The site on this phage protein from Gammaproteobacteria poses a problem of mixed chemistry. Aromatic and aliphatic side chains lie among charges of both signs, so a binder must cover nonpolar surface without leaving nearby polar groups unpaired. The binder here is a 123-residue nanobody, numbered sequentially along its chain. All structures are computed, and each outcome reflects how a prediction model rates the interface, not a measurement.

Target: MNKNLQKTADQLQQWLTAKGYEVRTSQICHTPLLAVTGPLPSEMKARAVLSRECLAGVVREVALVRFGGCVLHWRQ

Starting nanobody: QVQLQESGGGLVQAGSSLRLACAATGSNFSSYDLGWYRQAPGKQRGMVAIIYSDGSTKYADSVKGRFTISRDNAKNTVYLQMNSLKPEDTATYYCHADKLTIVGDDVDISSYWGQGTQVTVSS

Here is the predicted structure of the unmutated complex.
């Protein structure tokens, strides 16, 4: 487990918030999760795992990006 | 290292235009995202406009259609053309530059702010 996970999560939240993204933070089993609304930034594209999710009949594209144990979840 | 110098602020009447400029010093400015932010007394600093390194732009809803951000990488300068100014645009305007660098599972975020330039719009 990366012992600077919260620092990385804080840095990314600050960066995304400054750029006008909506960012919600949480923790699951001591792992930071950033839920981001908006398009995937170009800096993240090479690192992203793209998929689709279906919740309550609604299909949407999602992107997941990891920085060690820190997870960003883009819902577009 | 990037250093930022704003210019072009002043006192103008409503309906007027102003053009802000921010000159950056550094060896490679083209890879940075650049932006304008503003802060009125008693309010939090808020995003006005961003121009990304790929040339795409983003605007706050309150300025769409009136303000235009642009960049000149050869001159290391970002501009904000402000048209149809309103008293509620009165604020200190700050230039901002940032760059995200990813190394393995770590990030490095370089973030620089200018000193600010005052824009005052009288009715």
């Amino acid at each position: 487990m990366n012992k600077n996970l919260q620092k990385t999560a804080d840095q990314l939240q600050q960066w995304l918030t400054a750029k006008g993204y909506e960012v919600r933070t949480s923790q699951i089993c001591h792992t930071p999760l950033l839920a981001v609304t908006g398009p995937l930034p170009s800096e993240m594209k090479a690192r992203a795992v793209l998929s689709r999710e279906c919740l309550a009949g609604v299909v949407r594209e999602v992107a997941l990006v990891r920085f060690g144990g820190c997870v960003l979840h883009w819902r577009q | 290292q990037v250093q930022l110098q704003e210019s072009g602020g002043g006192l103008v009447q409503a309906g007027s235009s102003l053009r802000l400029a921010c000159a950056a010093t550094g060896s490679n400015f083209s890879s940075y995202d650049l932006g304008w932010y503003r802060q009125a007394p008693g309010k939090q600093r808020g995003m006005v406009a961003i121009i990304y390194s790929d040339g795409s732009t983003k605007y706050a809803d309150s300025v769409k259609g009136r303000f235009t951000i642009s960049r000149d990488n050869a001159k290391n300068t970002v501009y904000l053309q402000m048209n149809s100014l309103k008293p509620e645009d009165t604020a200190t305007y700050y230039c901002h530059a940032d760059k995200l660098t990813i190394v393995g599972d770590d990030v490095d975020i370089s973030s620089y702010w200018g000193q600010g330039t005052q824009v005052t719009v009288s009715s």

In the starting model, the binder's CDR3 loop lies across target Trp15 and Phe67 and reaches Arg47, while residues from all three CDRs gather around target Lys19. Each variant is made from the incumbent, the best design so far, and compared with it.

## Variant 1

I50K, D98Q, L100M and D105V together give a poorer predicted binder, with no reliable pose. Binder Asp98 and Asp105 had formed salt bridges with target Lys19 and Arg47. Both charges disappear, and a lysine replaces the CDR2 isoleucine that rested on Lys19, plausibly adding repulsion.

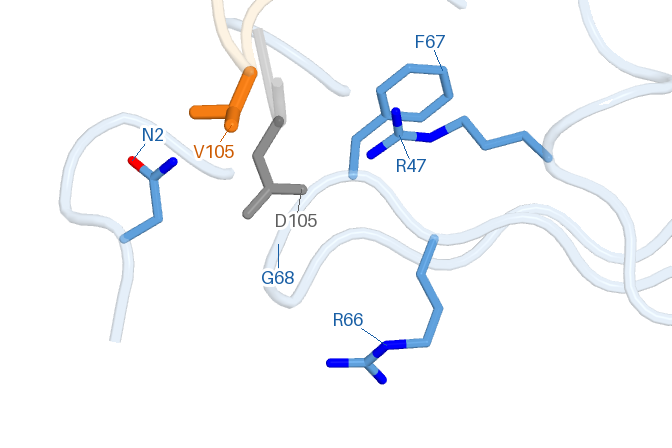
D105V overlaid on the earlier pose near target Arg47, Phe67 and Gly68, with the old side chain gray, the new orange and target residues blue. Each close-up shows one of several predicted models, with close polar atoms joined by dashes; the discussion ignores those that don't recur across predictions.

## Variant 2

D105N leaves predicted affinity essentially unchanged, and the incumbent stays. This CDR3 asparagine trades the salt bridge to target Arg47 for a hydrogen bond and keeps the contacts with Phe67 and Gly68. The charge therefore seems dispensable when shape and hydrogen bonding survive.

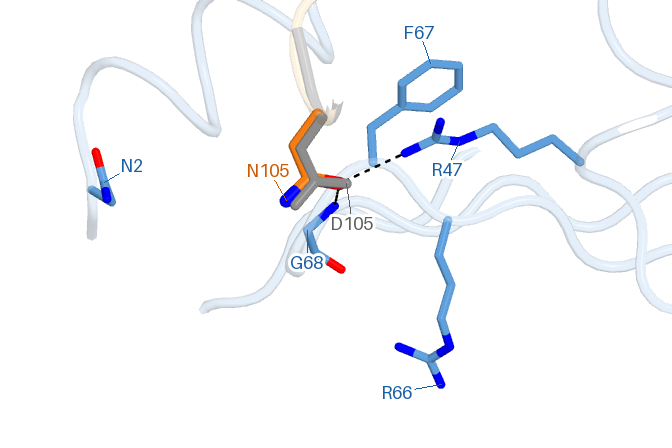
D105N beside target Arg47, Phe67 and Gly68.

## Variant 3

The CDR3 mutations D98Y, L100F, I102Y and I109E are expected to reduce affinity. The model cannot place this variant confidently. Three new rings may crowd the loop, while glutamate puts a charge where isoleucine covered target Gln11 and Trp15.

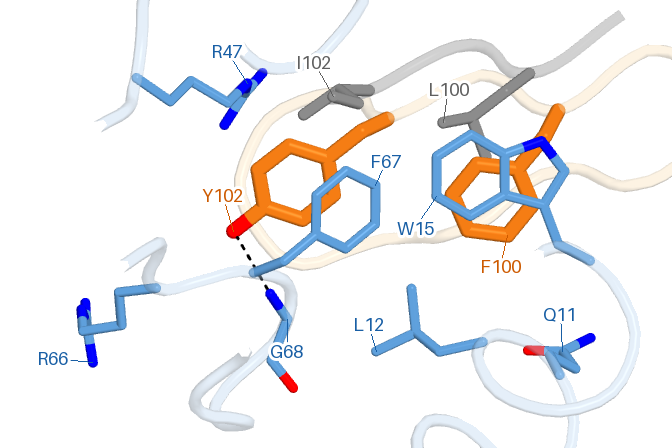
L100F and I102Y with target Trp15, Arg47 and Phe67.

## Variant 4

Combining K58E with D105M is predicted to destabilize the complex, leaving its pose uncertain. Lys58 in CDR2 had hydrogen-bonded to the backbone of target Lys19 and Gly20, and glutamate cannot donate such bonds. Methionine also forfeits the polar link to Arg47, so either change could be responsible.

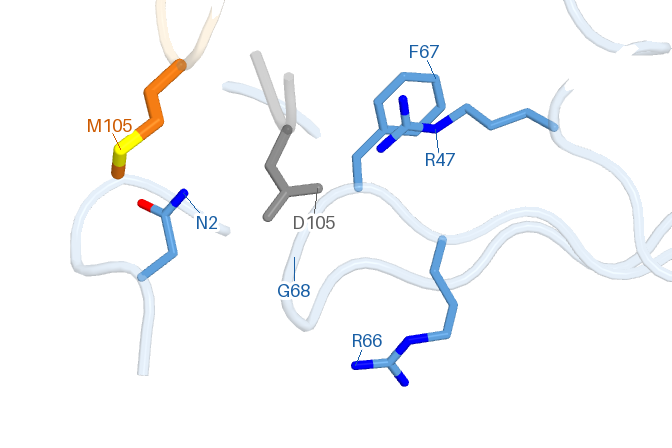
D105M laid onto the earlier pose, near target Arg47 and Phe67.

## Variant 5

With D98N, L100H, G104K and D105S, the nanobody is inferior by the score. No dependable pose emerges. CDR3 loses two acids and gains a lysine where its backbone bonded to target Arg47, a shift that probably suits this basic neighborhood poorly.

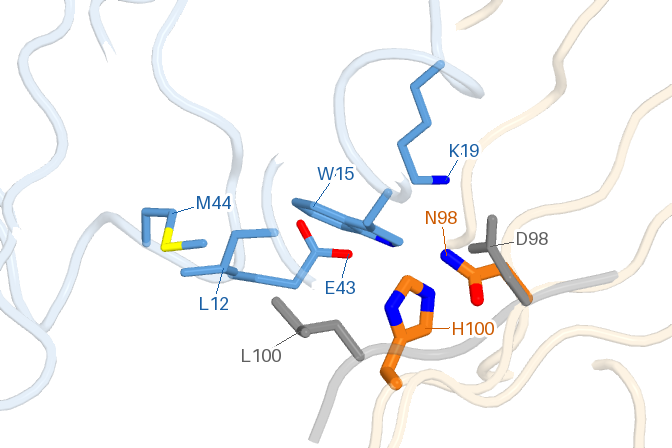
L100H and D98N superimposed on the earlier pose, with target Trp15, Lys19 and Glu43.

## Variant 6

N28S, I102G, D105S and I109V are collectively expected to hurt, and the binding mode is unresolved. Asn28 in CDR1 had no persistent target contact. The other three mutations shorten CDR3 side chains that lay on target Phe67, Gln11 or Trp15, suggesting lost packing.

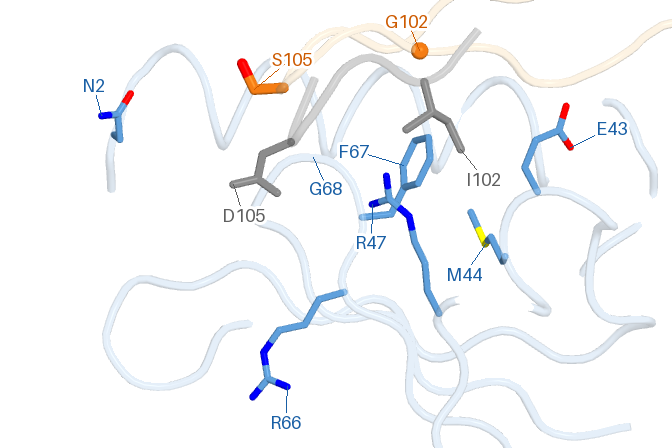
D105S and I102G near target Arg47, Phe67 and Gly68.

## Variant 7

A poorer predicted binder results from K58Q, D98M, D105Q and I109Q. With no trustworthy pose, the cause can only be inferred: the salt bridges to target Lys19 and Arg47 are both removed, and the isoleucine against Trp15 becomes polar.

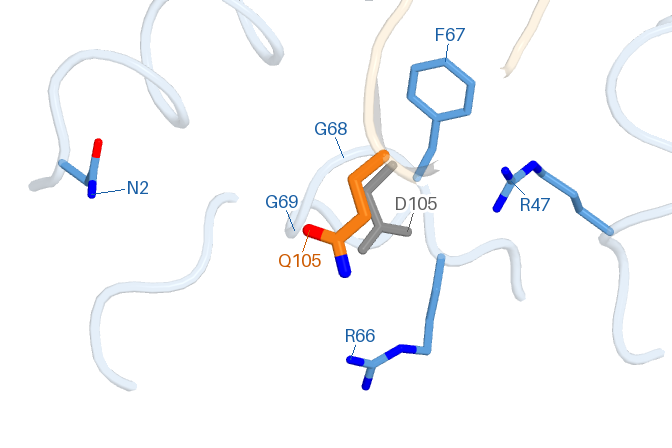
D105Q alongside target Arg47, Phe67 and Gly68.

## Variant 8

The pair L100Y and G104Q is expected to reduce affinity, and no pose is well supported. Tyrosine may be too bulky where binder Leu100 fitted against target Trp15 and Glu43. Alternatively, losing glycine may restrict the backbone geometry that let position 104 bond to Arg47.

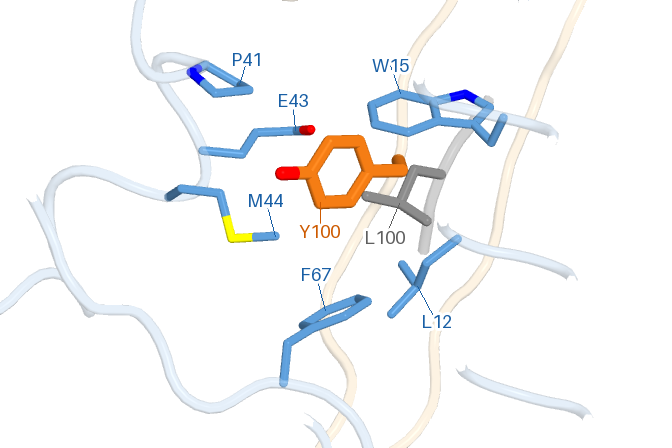
L100Y among target Trp15, Glu43, Met44 and Phe67.

## Variant 9

I50E, Y52W, D98V and L100N yield a design that is inferior by the score and cannot be positioned reliably. Binder Tyr52 only grazed target Lys19. The new Glu50 could in principle pair with that lysine, but evidently does not offset the other changes, which remove Asp98's bonds and Leu100's nonpolar packing.

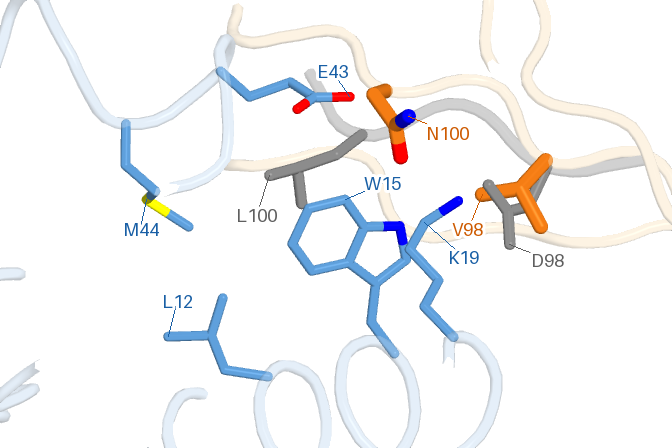
L100N and D98V placed on the earlier pose, near target Trp15 and Lys19.

## Variant 10

I109S alone is predicted to destabilize the complex, and confidence in the pose is lost. This CDR3 isoleucine lay against target Gln11 and Trp15. Serine is probably too small and polar to cover that face of the helix.

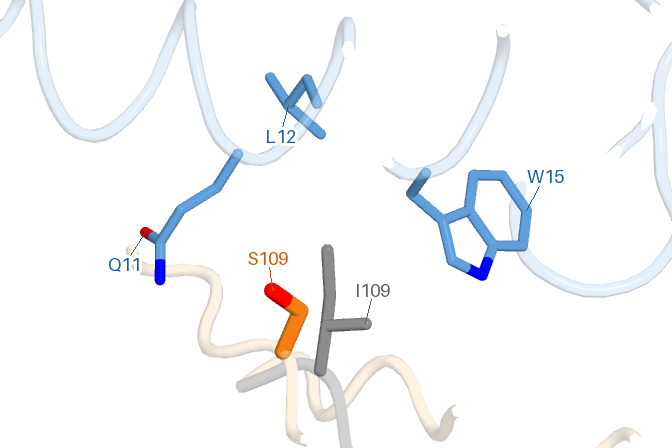
I109S facing target Gln11, Leu12 and Trp15.

## Variant 11

I102R gives a better predicted binder and becomes the incumbent. Isoleucine touched only target Phe67, whereas the longer arginine lies along Arg47, Phe67 and Gly68, despite the like charge of Arg47.

The pose also shifts. Binder Tyr52 gains a hydrogen bond to target Tyr21 and contact with Pro41, and framework Met47 meets target Lys19. Meanwhile, binder Gly104 and Asp105 lose their bonds to Arg47, and Lys58 its bond to the Lys19 backbone. The gain may owe more to this rearrangement than to the positive charge.

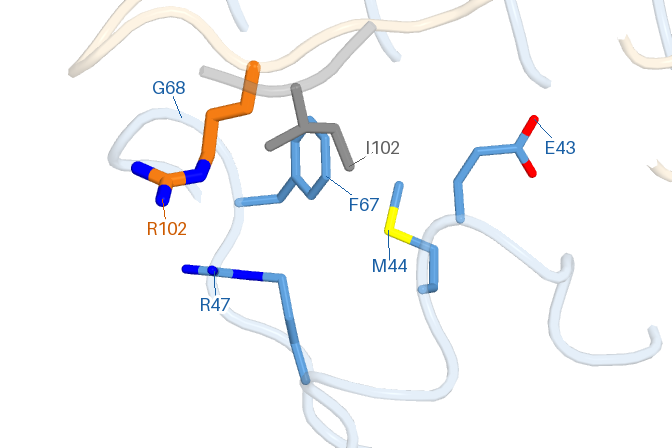
I102R next to target Arg47, Phe67 and Gly68.

## Variant 12

Y52L, D54Y, L100V and I109V make no appreciable difference to the score and are not kept. In CDR2, Tyr54 exchanges a salt bridge with target Lys45 for broader packing and a hydrogen bond to the Leu40 backbone, while Leu52 gives up the bond to Tyr21. The two valines still touch Trp15 but no longer reach Leu12 and Gln11, respectively. Gains and losses may cancel.

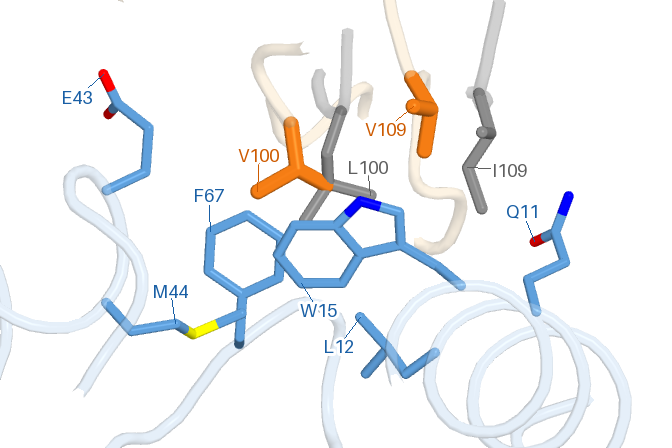
L100V and I109V with target Gln11, Leu12, Trp15 and Phe67.

## Variant 13

Y52F with R102D is expected to enhance affinity, and both are carried forward. Binder Asp102 replaces the like-charge encounter with a salt bridge to target Arg47 and bonds to the Gly68 backbone. Phe52 stays on Pro41 but loses Tyr21 and Lys19. Charge complementarity is the likelier explanation, although neither mutation is tested alone.

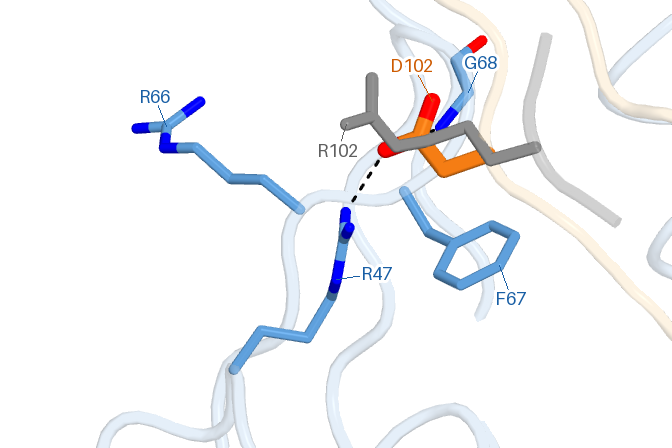
R102D near target Arg47, Phe67 and Gly68.

## Variant 14

D98R produces a far poorer predicted binder, with no credible pose. Binder Asp98 had hydrogen-bonded to target Trp15 and paired with Lys19. Arginine can do neither in the same way and probably brings a bulky cation against the lysine. All the earlier variants that replaced this aspartate also ranked lower, though each carried other mutations.

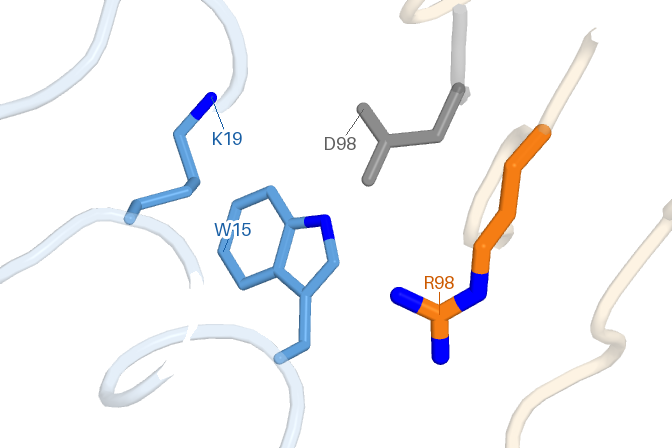
D98R with target Trp15 and Lys19.

## Variant 15

The set D54Y, T101G, D105P and S111E is superior by the score and becomes the incumbent. Binder Tyr54 again gives up the Lys45 salt bridge to lie on target Leu40, Ser42 and Lys45 and bond to the Leu40 backbone. Gly101 forms a backbone hydrogen bond to Arg47, where threonine only brushed Phe67.

Pro105 drops the aspartate's contacts with target Leu5 and Thr8, and neither it nor Glu111 touches the target consistently. Credit cannot be divided, particularly since D54Y brought no net gain in the context of variant 12.

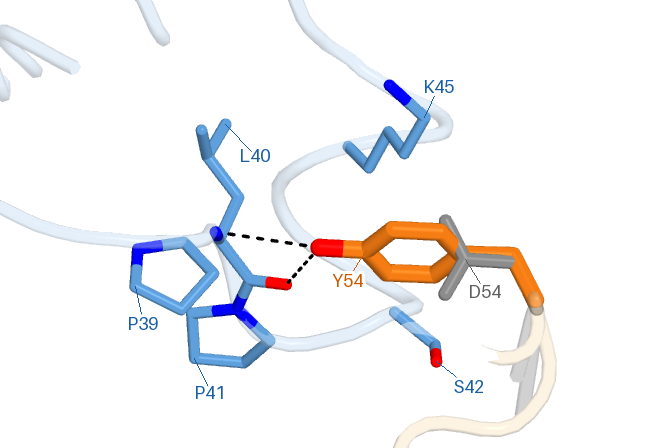
D54Y beside target Leu40, Ser42 and Lys45, with the old binder laid onto the new pose.

## Variant 16

Y54F is expected to hurt severely, and the incumbent stands. The model no longer settles on a pose, although only a hydroxyl is removed. That group presumably bonds to the target Leu40 backbone. Because aspartate was also tolerated here, paired with Lys45, the position appears to need a polar anchor.

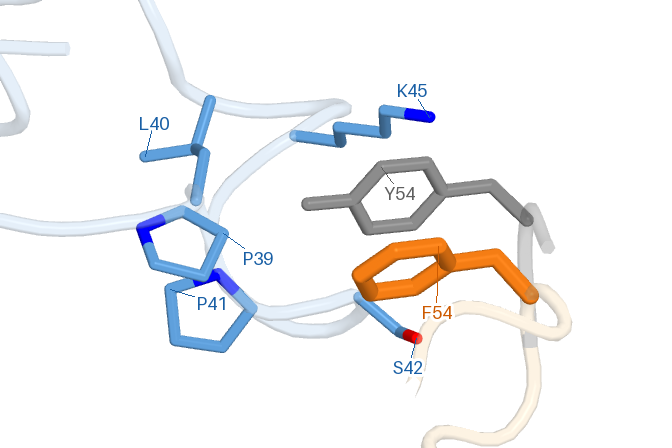
Y54F near target Leu40, Pro41, Ser42 and Lys45.

## The resulting design

Variant 15 is the best overall, a far better predicted binder than the start, with a confidently modelled interface. It carries Y52F, D54Y, T101G, I102D, D105P and S111E.

Final sequence: QVQLQESGGGLVQAGSSLRLACAATGSNFSSYDLGWYRQAPGKQRGMVAIIFSYGSTKYADSVKGRFTISRDNAKNTVYLQMNSLKPEDTATYYCHADKLGDVGPDVDISEYWGQGTQVTVSS

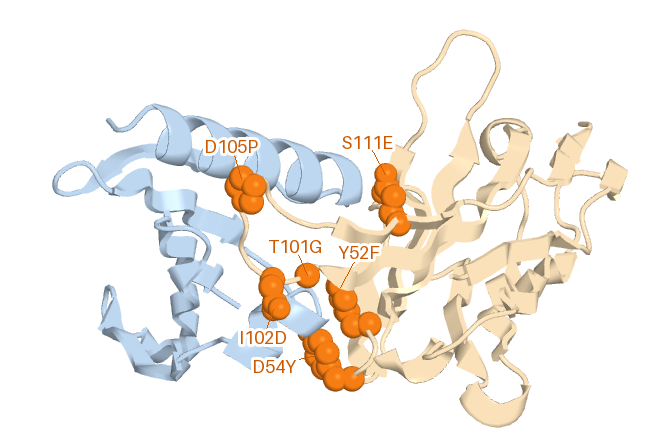
The final complex, with the target pale blue, the binder pale orange and side chains that differ from the start as orange spheres.

The predictions favor a CDR3 that covers target Trp15 and Phe67 with aliphatic side chains, as binder Leu100, Val103, Val107 and Ile109 do, and pairs the charges around them. Binder Asp98 meets target Lys19 and Trp15, while Asp102 and the Gly101 backbone engage Arg47. The final model also pairs binder Lys99 with target Glu43 and binder Asp106 with target Lys7, though neither position was varied. In CDR2, the predictions favor a nonpolar contact from position 52 to target Pro41 and a tyrosine at 54 that both packs and bonds to the Leu40 backbone.

The clearest things to avoid are arginine at binder position 98, a small polar residue at 109 and loss of the Tyr54 hydroxyl. Aromatic rings at 100 also fare poorly in the predictions, but were tried only alongside other mutations.